User: The target is a bacterial YchJ-like middle NTF2-like domain-containing protein: MLTEPCPCQSKKNYQDCCQRYHKDPSKVPTTEHLLRARYTAFVYKLPNFIKQTMIEPALKAYDENFILHSPAQWKSLRILNKDKGGEFDNEGTIQFIVTCLETKESTKPFSVKENSLFKRINGFWVYEKALSIENNPISN

The starting design is a 68-residue minibinder: GVTVEDLQKLPGVRVRATIFGNLLILFIRDKDTGEPVASIAIPKDDPKYPEILEEVYEQLKEYIKRKQ

Computed backbone of the complex, before any changes:
């Protein structure tokens, strides 16, 4: 895990990428870093980081049991567009595609395209809600 | 209302659930054949979420009836 490539596909090892933010969410500097750290937390099944980085209304979807016991195999995160969300911003959006397989034995991918809204609350970046969602988007 | 657990109790299908962000993602297969029936992402904060789950439940009951 520590010496493996980070699942977020930043081309860094986990210990040099998302692990620092899983250890201390207050260190997340931008919305892109938060998205990558949250994606990686779903891959590694880290429910505390996921919960700590959400607010309502998205927090309504939090379910520790589904996070821990999901057989889903997360395959990729692809960032398409960003608006604001830099180190000195207090809000931002990111449009991205996430892809998974139902299980590690599955061959047919399932993709979701989302445009997500993030806010900085008391110095912390958090995920607030999806502004739009598209299942299995056309772009291959 | 209808819950994910209600879907998972239906005979003749296998419902797997996961979460990403605000989404509930369901993978539904025929339990006898193993063939995919549906895959769907549903925002849990959508005001229509209870109606969407109920519709999925009713459609699965119809699918199961057709198999018998």
């Amino acid at each position: 895990m520590l010496t493996e490539p980070c699942p977020c596909q930043s081309k860094k090892n986990y210990q040099d990428c998302c692990q620092r933010y899983h250890k201390d969410p207050s260190k997340v500097p931008t919305t892109e870093h938060l998205l990558r750290a949250r994606y990686t937390a779903f891959v590694y099944k880290l429910p505390n980081f996921i919960k700590q980085t959400m607010i309502e209304p998205a927090l309504k979807a939090y379910d520790e049991n589904f996070i821990l016991h999901s057989p889903a195999q997360w395959k990729s995160l692809r960032i398409l567009n960003k608006d604001k969300g830099g180190e000195f911003d207090n809000e931002g959006t990111i449009q991205f595609i996430v892809t998974c397989l139902e299980t590690k034995e599955s061959t047919k991918p399932f993709s979701v395209k989302e445009n997500s809204l993030f806010k900085r609350i008391n110095g912390f970046w958090v995920y607030e809600k999806a502004l739009s969602i598209e299942n299995n988007p056309i772009s291959n | 209302g209808v819950t994910v657990e209600d879907l998972q109790k239906l005979p003749g299908v296998r419902v797997r659930a996961t979460i990403f962000g605000n989404l509930l993602i369901l993978f539904i297969r025929d339990k006898d054949t193993g063939e995919p029936v549906a895959s769907i992402a549903i925002p849990k904060d959508d005001p229509k979420y209870p109606e969407i789950l109920e519709e999925v439940y009713e459609q699965l009951k119809e699918y199961i009836k057709r198999k018998q």

Where do they meet?

Advisor: Three binder strands and their loops lie against the target's helices and sheet. Binder Phe20 sits in a pocket of target Tyr39, Phe42, Trp74, Phe96 and Val98. Other binder side chains cover target Phe66, Phe110, Val112 and Ile133, and two arginines pair with target Glu102. All structures and outcomes here are computed predictions, plausible but unconfirmed by measurement.

User: Call the best design at each point the parent sequence. Binder Thr18 touches target Ser70 and Ala72, Phe20 fills the pocket, and Leu23 meets target Val112 and Ile133. Would I regret ordering T18V, F20V and L23P together?

Advisor: Probably; predicted binding gets worse. Val18 loses the hydrogen bond to target Ser70, Val20 reaches only two of the five pocket residues, and Pro23 keeps only target Ile133. An underfilled pocket may contribute, as may proline's poor fit in a strand.

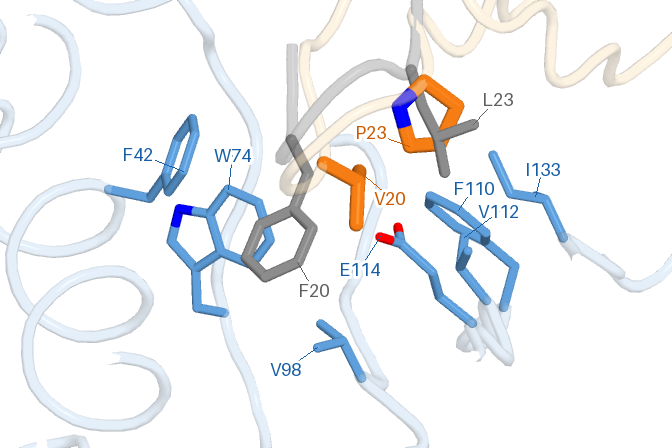
F20V and L23P near target Trp74, Val98, Val112 and Ile133, with old side chains gray, new ones orange and target residues blue. The close-ups each come from a single predicted structure, whose polar contacts are dashed; the text follows the consensus of the predictions, so the two can differ.

User: Binder Arg16 contacts target Glu102 and Thr103, Phe20 the pocket, and Asp45 target Pro57. After R16K, F20Y and D45E, how well does it bind?

Advisor: Probably less well than before. Lys16 lacks the salt bridge to target Glu102, Tyr20 loses target Phe96 and Val98, and Glu45 keeps its contact. Tyrosine's hydroxyl may be unwelcome in so nonpolar a pocket.

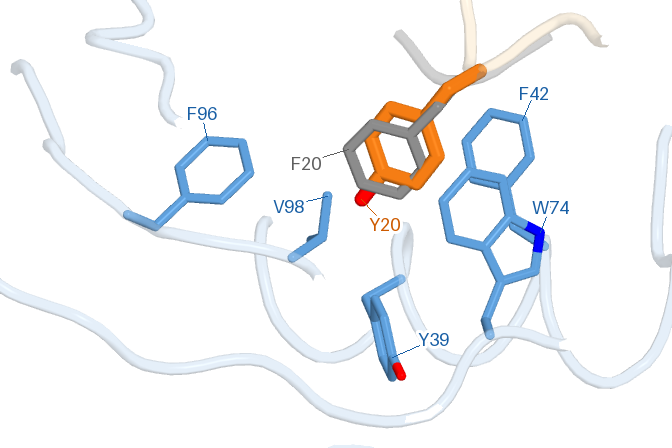
F20Y among target Tyr39, Phe42, Trp74, Phe96 and Val98.

User: Beyond Phe20's pocket, binder Ala41 touches target Phe110, and Lys44 target Ala61. How does the F20Y, A41Q, K44L mutant compare with the parent sequence?

Advisor: Its predicted affinity falls far short. The mutant cannot be placed reliably on the target, so there are no contacts to explain why.

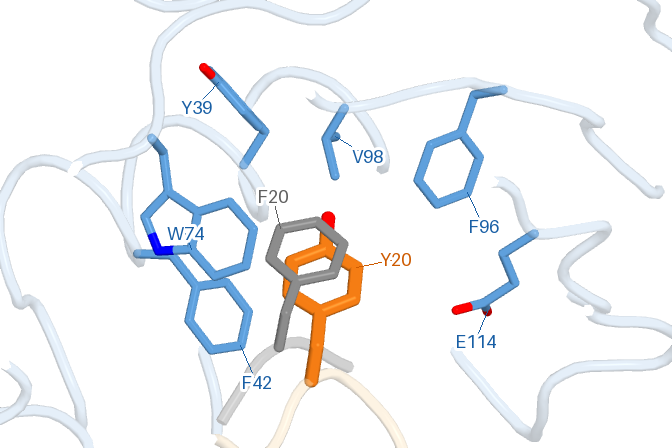
F20Y with target Tyr39, Phe42, Trp74 and Phe96.

User: Is A41K alone, replacing that alanine against target Phe110, something I'd regret ordering?

Advisor: No, it is predicted to improve binding. Lys41 lies across target Phe110 and Val112 and hydrogen-bonds to the backbone of target Ser111. Its carbon chain probably covers nonpolar surface while its amine finds a polar partner. A41K joins the parent sequence.

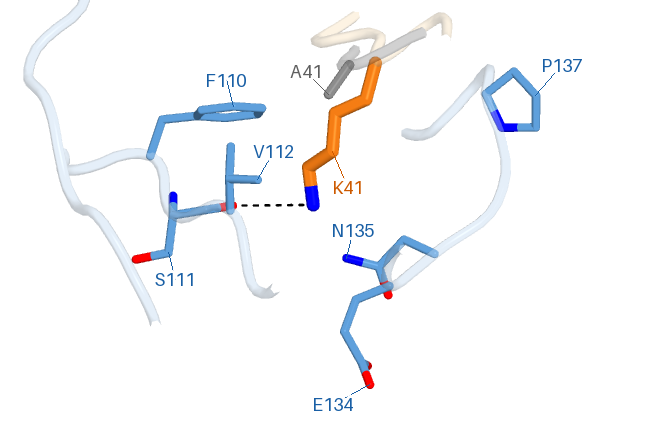
A41K beside target Phe110, Ser111 and Val112.

User: Binder Pro43, in the third strand, rests on target Ile133. How is binding after P43S?

Advisor: Probably much weaker. Ser43 only grazes that isoleucine, and binder Asp45 loses contact with target Lys60. A small polar side chain likely covers this hydrophobic spot poorly.

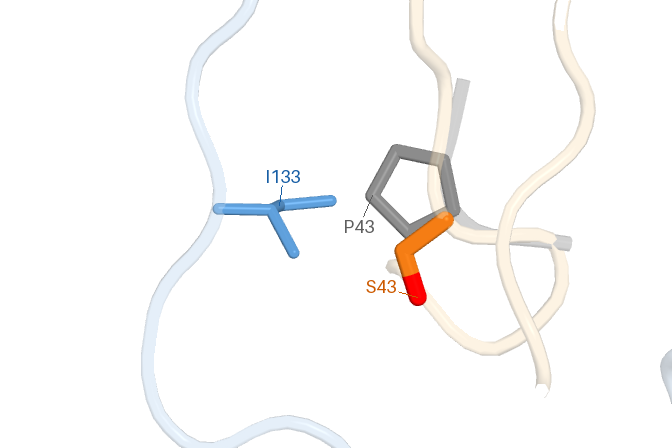
P43S beside target Ile133.

User: In the binder's loop, Gly21 hardly reaches the target, while Asn22 touches target Ala58 and Tyr127. Lys41 spans target Phe110 to Val112. How does G21N, N22D, K41A compare in affinity?

Advisor: It is predicted to outperform the parent sequence. Asn21 hydrogen-bonds to target Arg38 and Glu114. Asp22 adds a hydrogen bond to the backbone of target Ala130, despite lying near that negatively charged glutamate. Ala41's backbone bonds to target Asn135. The added polar links may anchor the binder, though no replacement is isolated. All three carry forward, undoing A41K.

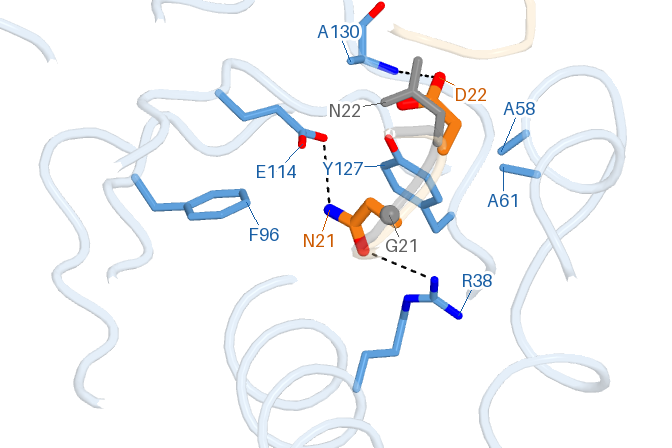
G21N and N22D near target Arg38, Glu114, Tyr127 and Ala130.

User: Binder Arg16 pairs with target Glu102, Phe20 occupies the pocket, and Ala41 bonds to target Asn135. Would I regret R16M, F20Y and A41P?

Advisor: Probably; modelled binding weakens. Tyr20 keeps all five pocket contacts here, but neutral Met16 forms no salt bridge, and Pro41 has no backbone NH to donate to target Asn135. Those lost polar links could explain the decline.

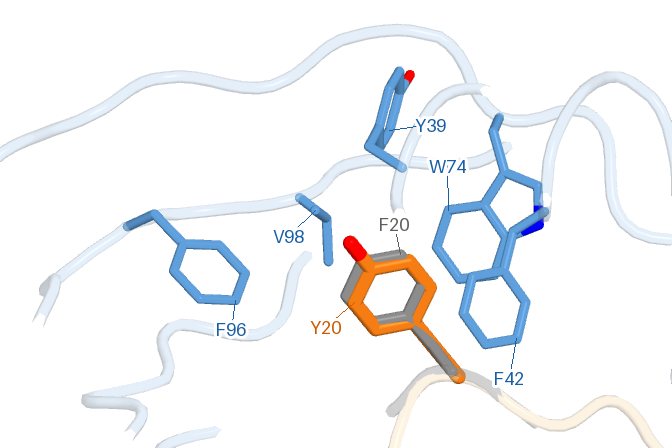
F20Y surrounded by target Tyr39, Phe42, Trp74, Phe96 and Val98.

User: Binder Thr18 bonds to target Ser70; Ile19 touches target Tyr62, Asp63, Phe66 and Ile67; Phe27 covers target Cys100, Glu102 and Phe110. How well does T18V, I19Y, F27P bind?

Advisor: Probably less well than before. Val18 gains packing but loses its hydrogen bond, Tyr19 bonds to the backbone of target Ala61 and Tyr62, and Pro27 loses target Cys100. Binder Arg16's salt bridge also goes. Proline may distort the second strand enough to outweigh the gains.

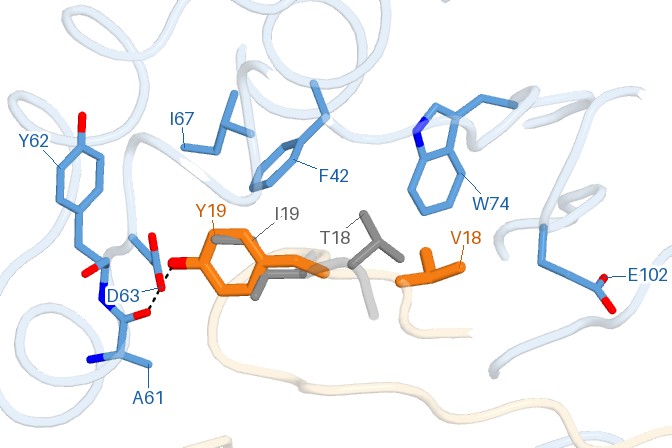
I19Y and T18V near target Ala61, Tyr62, Ile67 and Trp74.

User: With binder Arg16 on target Glu102, Ala41 bonded to target Asn135 and Lys44 on target Ala61, how does R16K, A41L, K44R compare?

Advisor: Its computed affinity is far below the parent sequence's. Arg44 gains a salt bridge to target Asp63, but Lys16 leaves target Glu102 and Leu41 loses the backbone hydrogen bond. The new ion pair apparently cannot offset those losses.

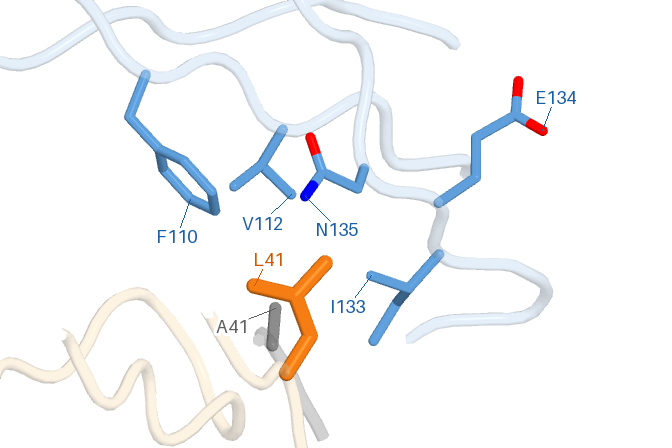
A41L beside target Phe110, Val112 and Asn135.

User: Binder Phe20 fills the pocket, Leu24 brushes target Phe66, and Phe27 covers target Cys100, Glu102 and Phe110. Would I regret ordering F20K, L24I and F27N?

Advisor: Very likely; predicted binding gets much worse. The binder sits differently, with Lys20 just reaching target Pro137 and neither Ile24 nor Asn27 holding a contact. Burying a charge among aromatic rings is probably too costly, and two large nonpolar side chains are gone at once.

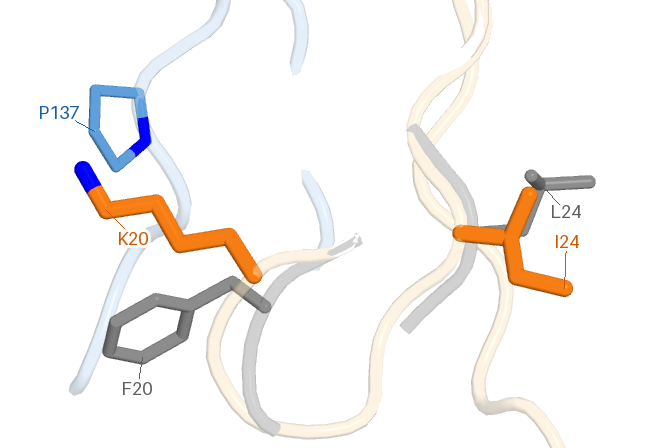
F20K and L24I with target Pro137, the old binder superimposed on the new pose.

User: Binder Asn21 bonds to target Arg38 and Glu114, Ile25 touches target Phe110, and Lys44 target Ala61. How is binding after N21R, I25Y and K44M?

Advisor: Probably far weaker. Arg21 forms a salt bridge with target Glu114, Tyr25 hydrogen-bonds to the same glutamate, and Met44 stays on target Ala61. However, the binder shifts, losing its bonds from position 21 to target Arg38 and from Arg16 to target Glu102. The added bulk may push it out of place.

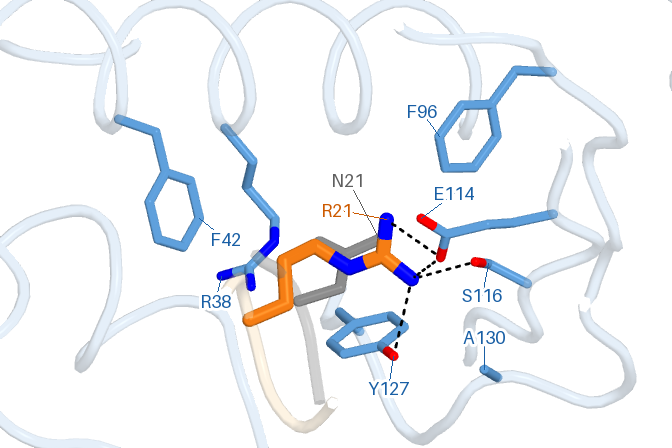
N21R among target Arg38, Phe42, Phe96, Glu114 and Tyr127.

User: Binder Ile19 lies against target Phe66 and its neighbours, Pro43 meets target Ile133, and Tyr57, in the binder's second helix, has no consistent target contact. How does I19E, P43I, Y57Q compare?

Advisor: It beats the parent sequence in predicted affinity. Glu19 hydrogen-bonds to the backbone of target Asp63, Ile43 spreads over target Ala130, Ser132 and Ile133, and Gln57 stays off the interface. Binder Thr18 and Lys44 also gain bonds to the target's backbone. Broader packing and extra hydrogen bonds may both help, and all three replacements carry forward.

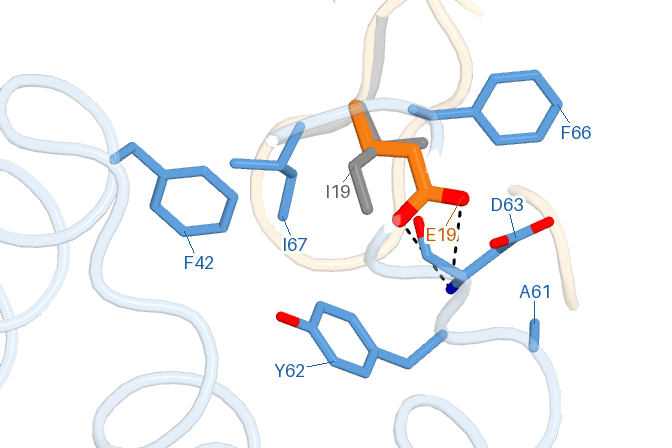
I19E near target Tyr62, Asp63, Phe66 and Ile67.

User: Would I regret I43Y, replacing that isoleucine on target Ala130, Ser132 and Ile133?

Advisor: Probably; predicted binding drops sharply. Tyr43 loses target Ser132, and binder Thr18 loses its bond to the backbone of target Phe66. Taken with serine's result, this suggests the spot suits a medium-sized nonpolar side chain.

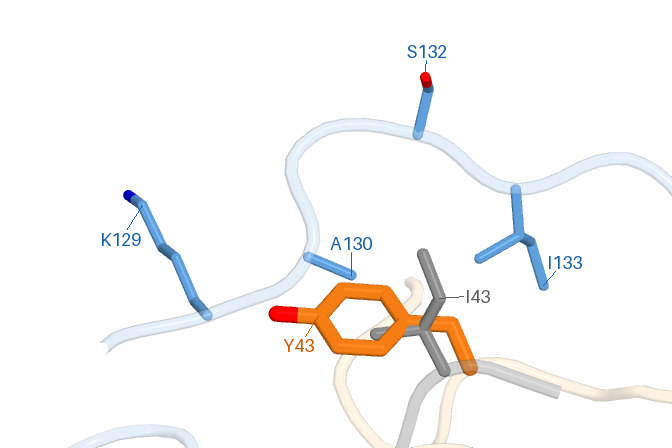
I43Y beside target Ala130, Ser132 and Ile133.

User: Binder Arg29 pairs with target Glu102, Ala41 touches target Phe110 and Val112, and Gln59 is off the interface. After R29N, A41S and Q59E, how well does it bind?

Advisor: Probably less well. Asn29 trades the salt bridge for a hydrogen bond. Ser41 adds a bond to target Asn135 but gives up both nonpolar contacts, and Glu59 finds no partner. Either trade could be responsible.

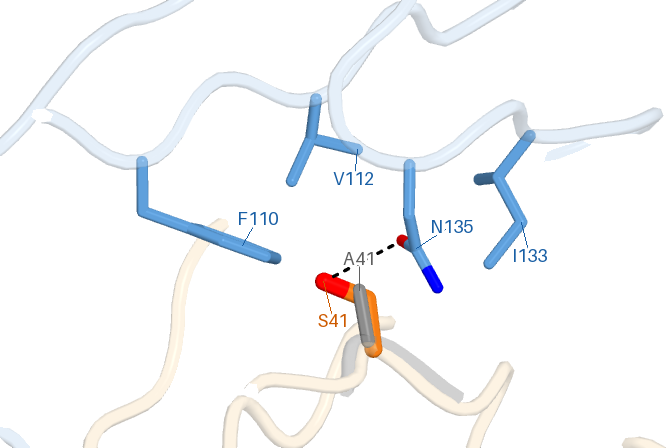
A41S near target Phe110, Val112 and Asn135.

User: Binder Ala41 and Ile43 cover the target's sheet, and Lys44 bonds to the backbone of target Ala61. How does A41H, I43N, K44V compare?

Advisor: It is expected to bind far more weakly than the parent sequence. His41 loses target Val112, Asn43 keeps only target Ile133, and Val44 lacks the hydrogen bond. Thinner packing along the third strand is a likely cause.

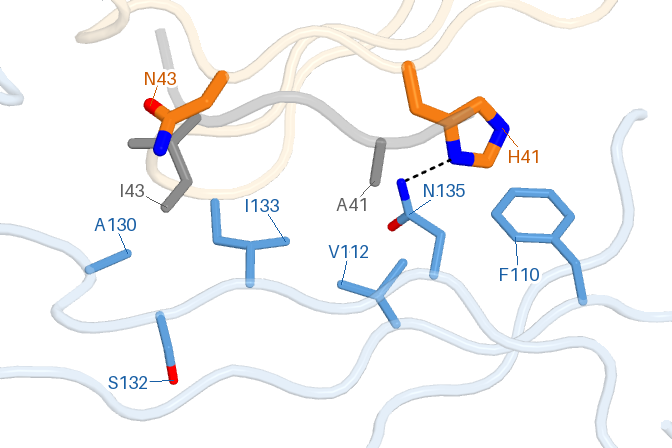
A41H and I43N near target Phe110, Val112, Ile133 and Asn135.

User: Is K44L alone, at that contact with target Ala61, something I'd regret?

Advisor: Not really; predicted binding is about unchanged. Leu44 still touches the alanine without the hydrogen bond, suggesting that bond adds little. The parent sequence keeps Lys44.

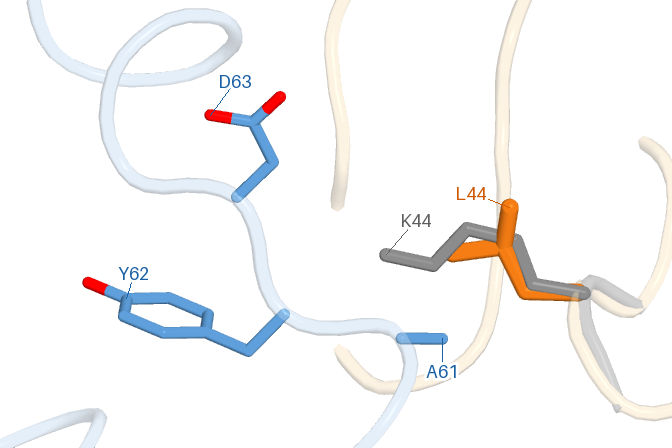
K44L beside target Ala61, Tyr62 and Asp63.

User: Binder Asn21 bridges target Arg38 and Glu114, Ser39 touches target Phe110, and Asp45 target Pro57. How is binding after N21V, S39M and D45L?

Advisor: Probably much poorer. Met39 additionally reaches target Lys108 and Leu45 keeps its contact, but Val21 lies on target Phe42 and Tyr127 with neither hydrogen bond. Depriving two charged target residues of that partner may be costly.

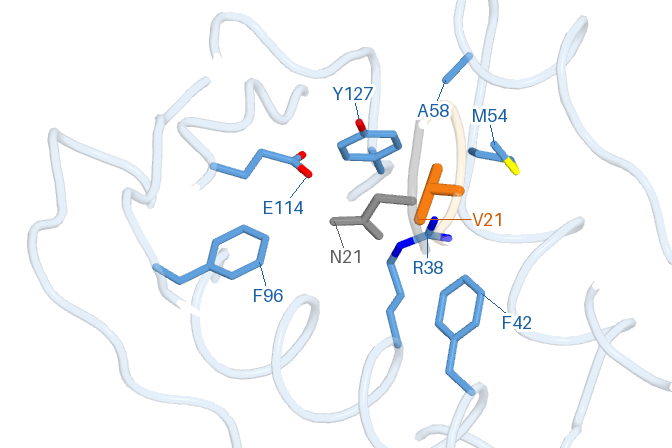
N21V among target Arg38, Phe42, Glu114 and Tyr127.

User: Binder Asp22 bonds to target Tyr127 and Ala130, Phe27 covers target Cys100, Glu102 and Phe110, and Val37 has no lasting contact. How does D22M, F27K, V37S compare?

Advisor: It falls short in predicted affinity. Met22 touches more residues but loses both hydrogen bonds, Lys27 loses target Cys100, and Ser37 remains uninvolved. The extra packing seemingly cannot replace those bonds and the aromatic ring.

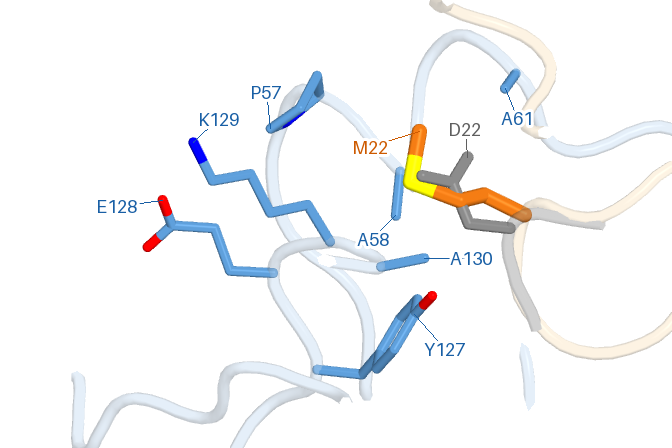
D22M near target Ala58, Tyr127, Lys129 and Ala130.

User: Binder Glu19 bonds to target Asp63, Asn21 to target Arg38 and Glu114, and Val37 is off the interface. Would I regret E19V, N21Q and V37S?

Advisor: Not really; modelled binding stays about the same. Val19 rests on target Phe66 and Ile67, Gln21 keeps the bond to target Arg38, and Ser37 skims target Lys108. Nonpolar packing and a retained amide plausibly do similar work to the originals. The parent sequence stays as it is.

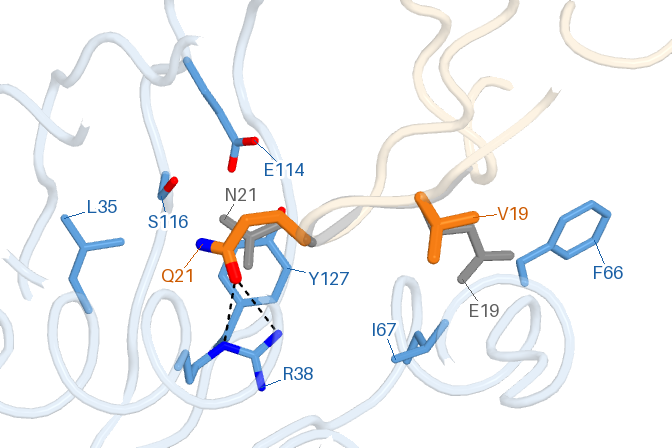
N21Q and E19V near target Arg38, Phe66, Ile67 and Glu114.

User: Which design is best overall?

Advisor: The one carrying I19E, G21N, N22D, P43I and Y57Q, which has a confidently modelled interface and is predicted to bind far better than the start: GVTVEDLQKLPGVRVRATEFNDLLILFIRDKDTGEPVASIAIIKDDPKYPEILEEVQEQLKEYIKRKQ

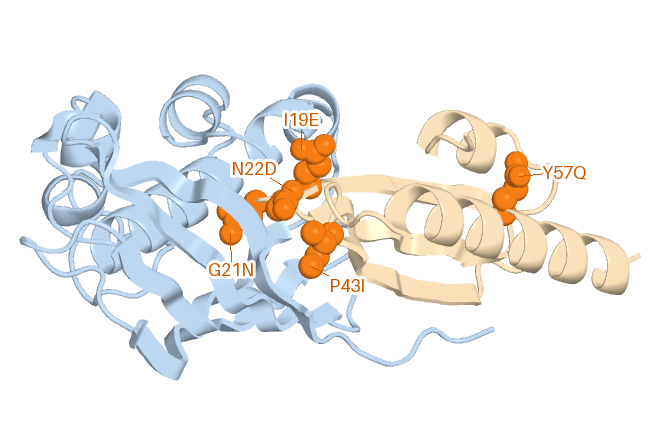
The final complex, with the target pale blue, the binder pale orange and side chains that differ from the start as orange spheres.

User: What does this target want from a binder?

Advisor: The predictions favor nonpolar packing bordered by polar anchors, though most positions changed only in combination. For packing, they favor binder Phe20 in the aromatic pocket, Leu23, Ile25 and Phe27 over the target's sheet, and a medium nonpolar residue such as Ile43 against target Ile133.

For anchors, they favor an amide at binder position 21 facing target Arg38, Asp22 and Thr18 with their hydrogen bonds, and Arg16 and Arg29 paired with target Glu102. Binder position 41 suits alanine or lysine, 19 accepts glutamate or valine, and 44 tolerates leucine.

They disfavor serine or tyrosine at binder position 43. They also disfavor combinations that shrink Phe20 or make it more polar, put valine or arginine at 21, or introduce proline at strand positions 23, 27 or 41.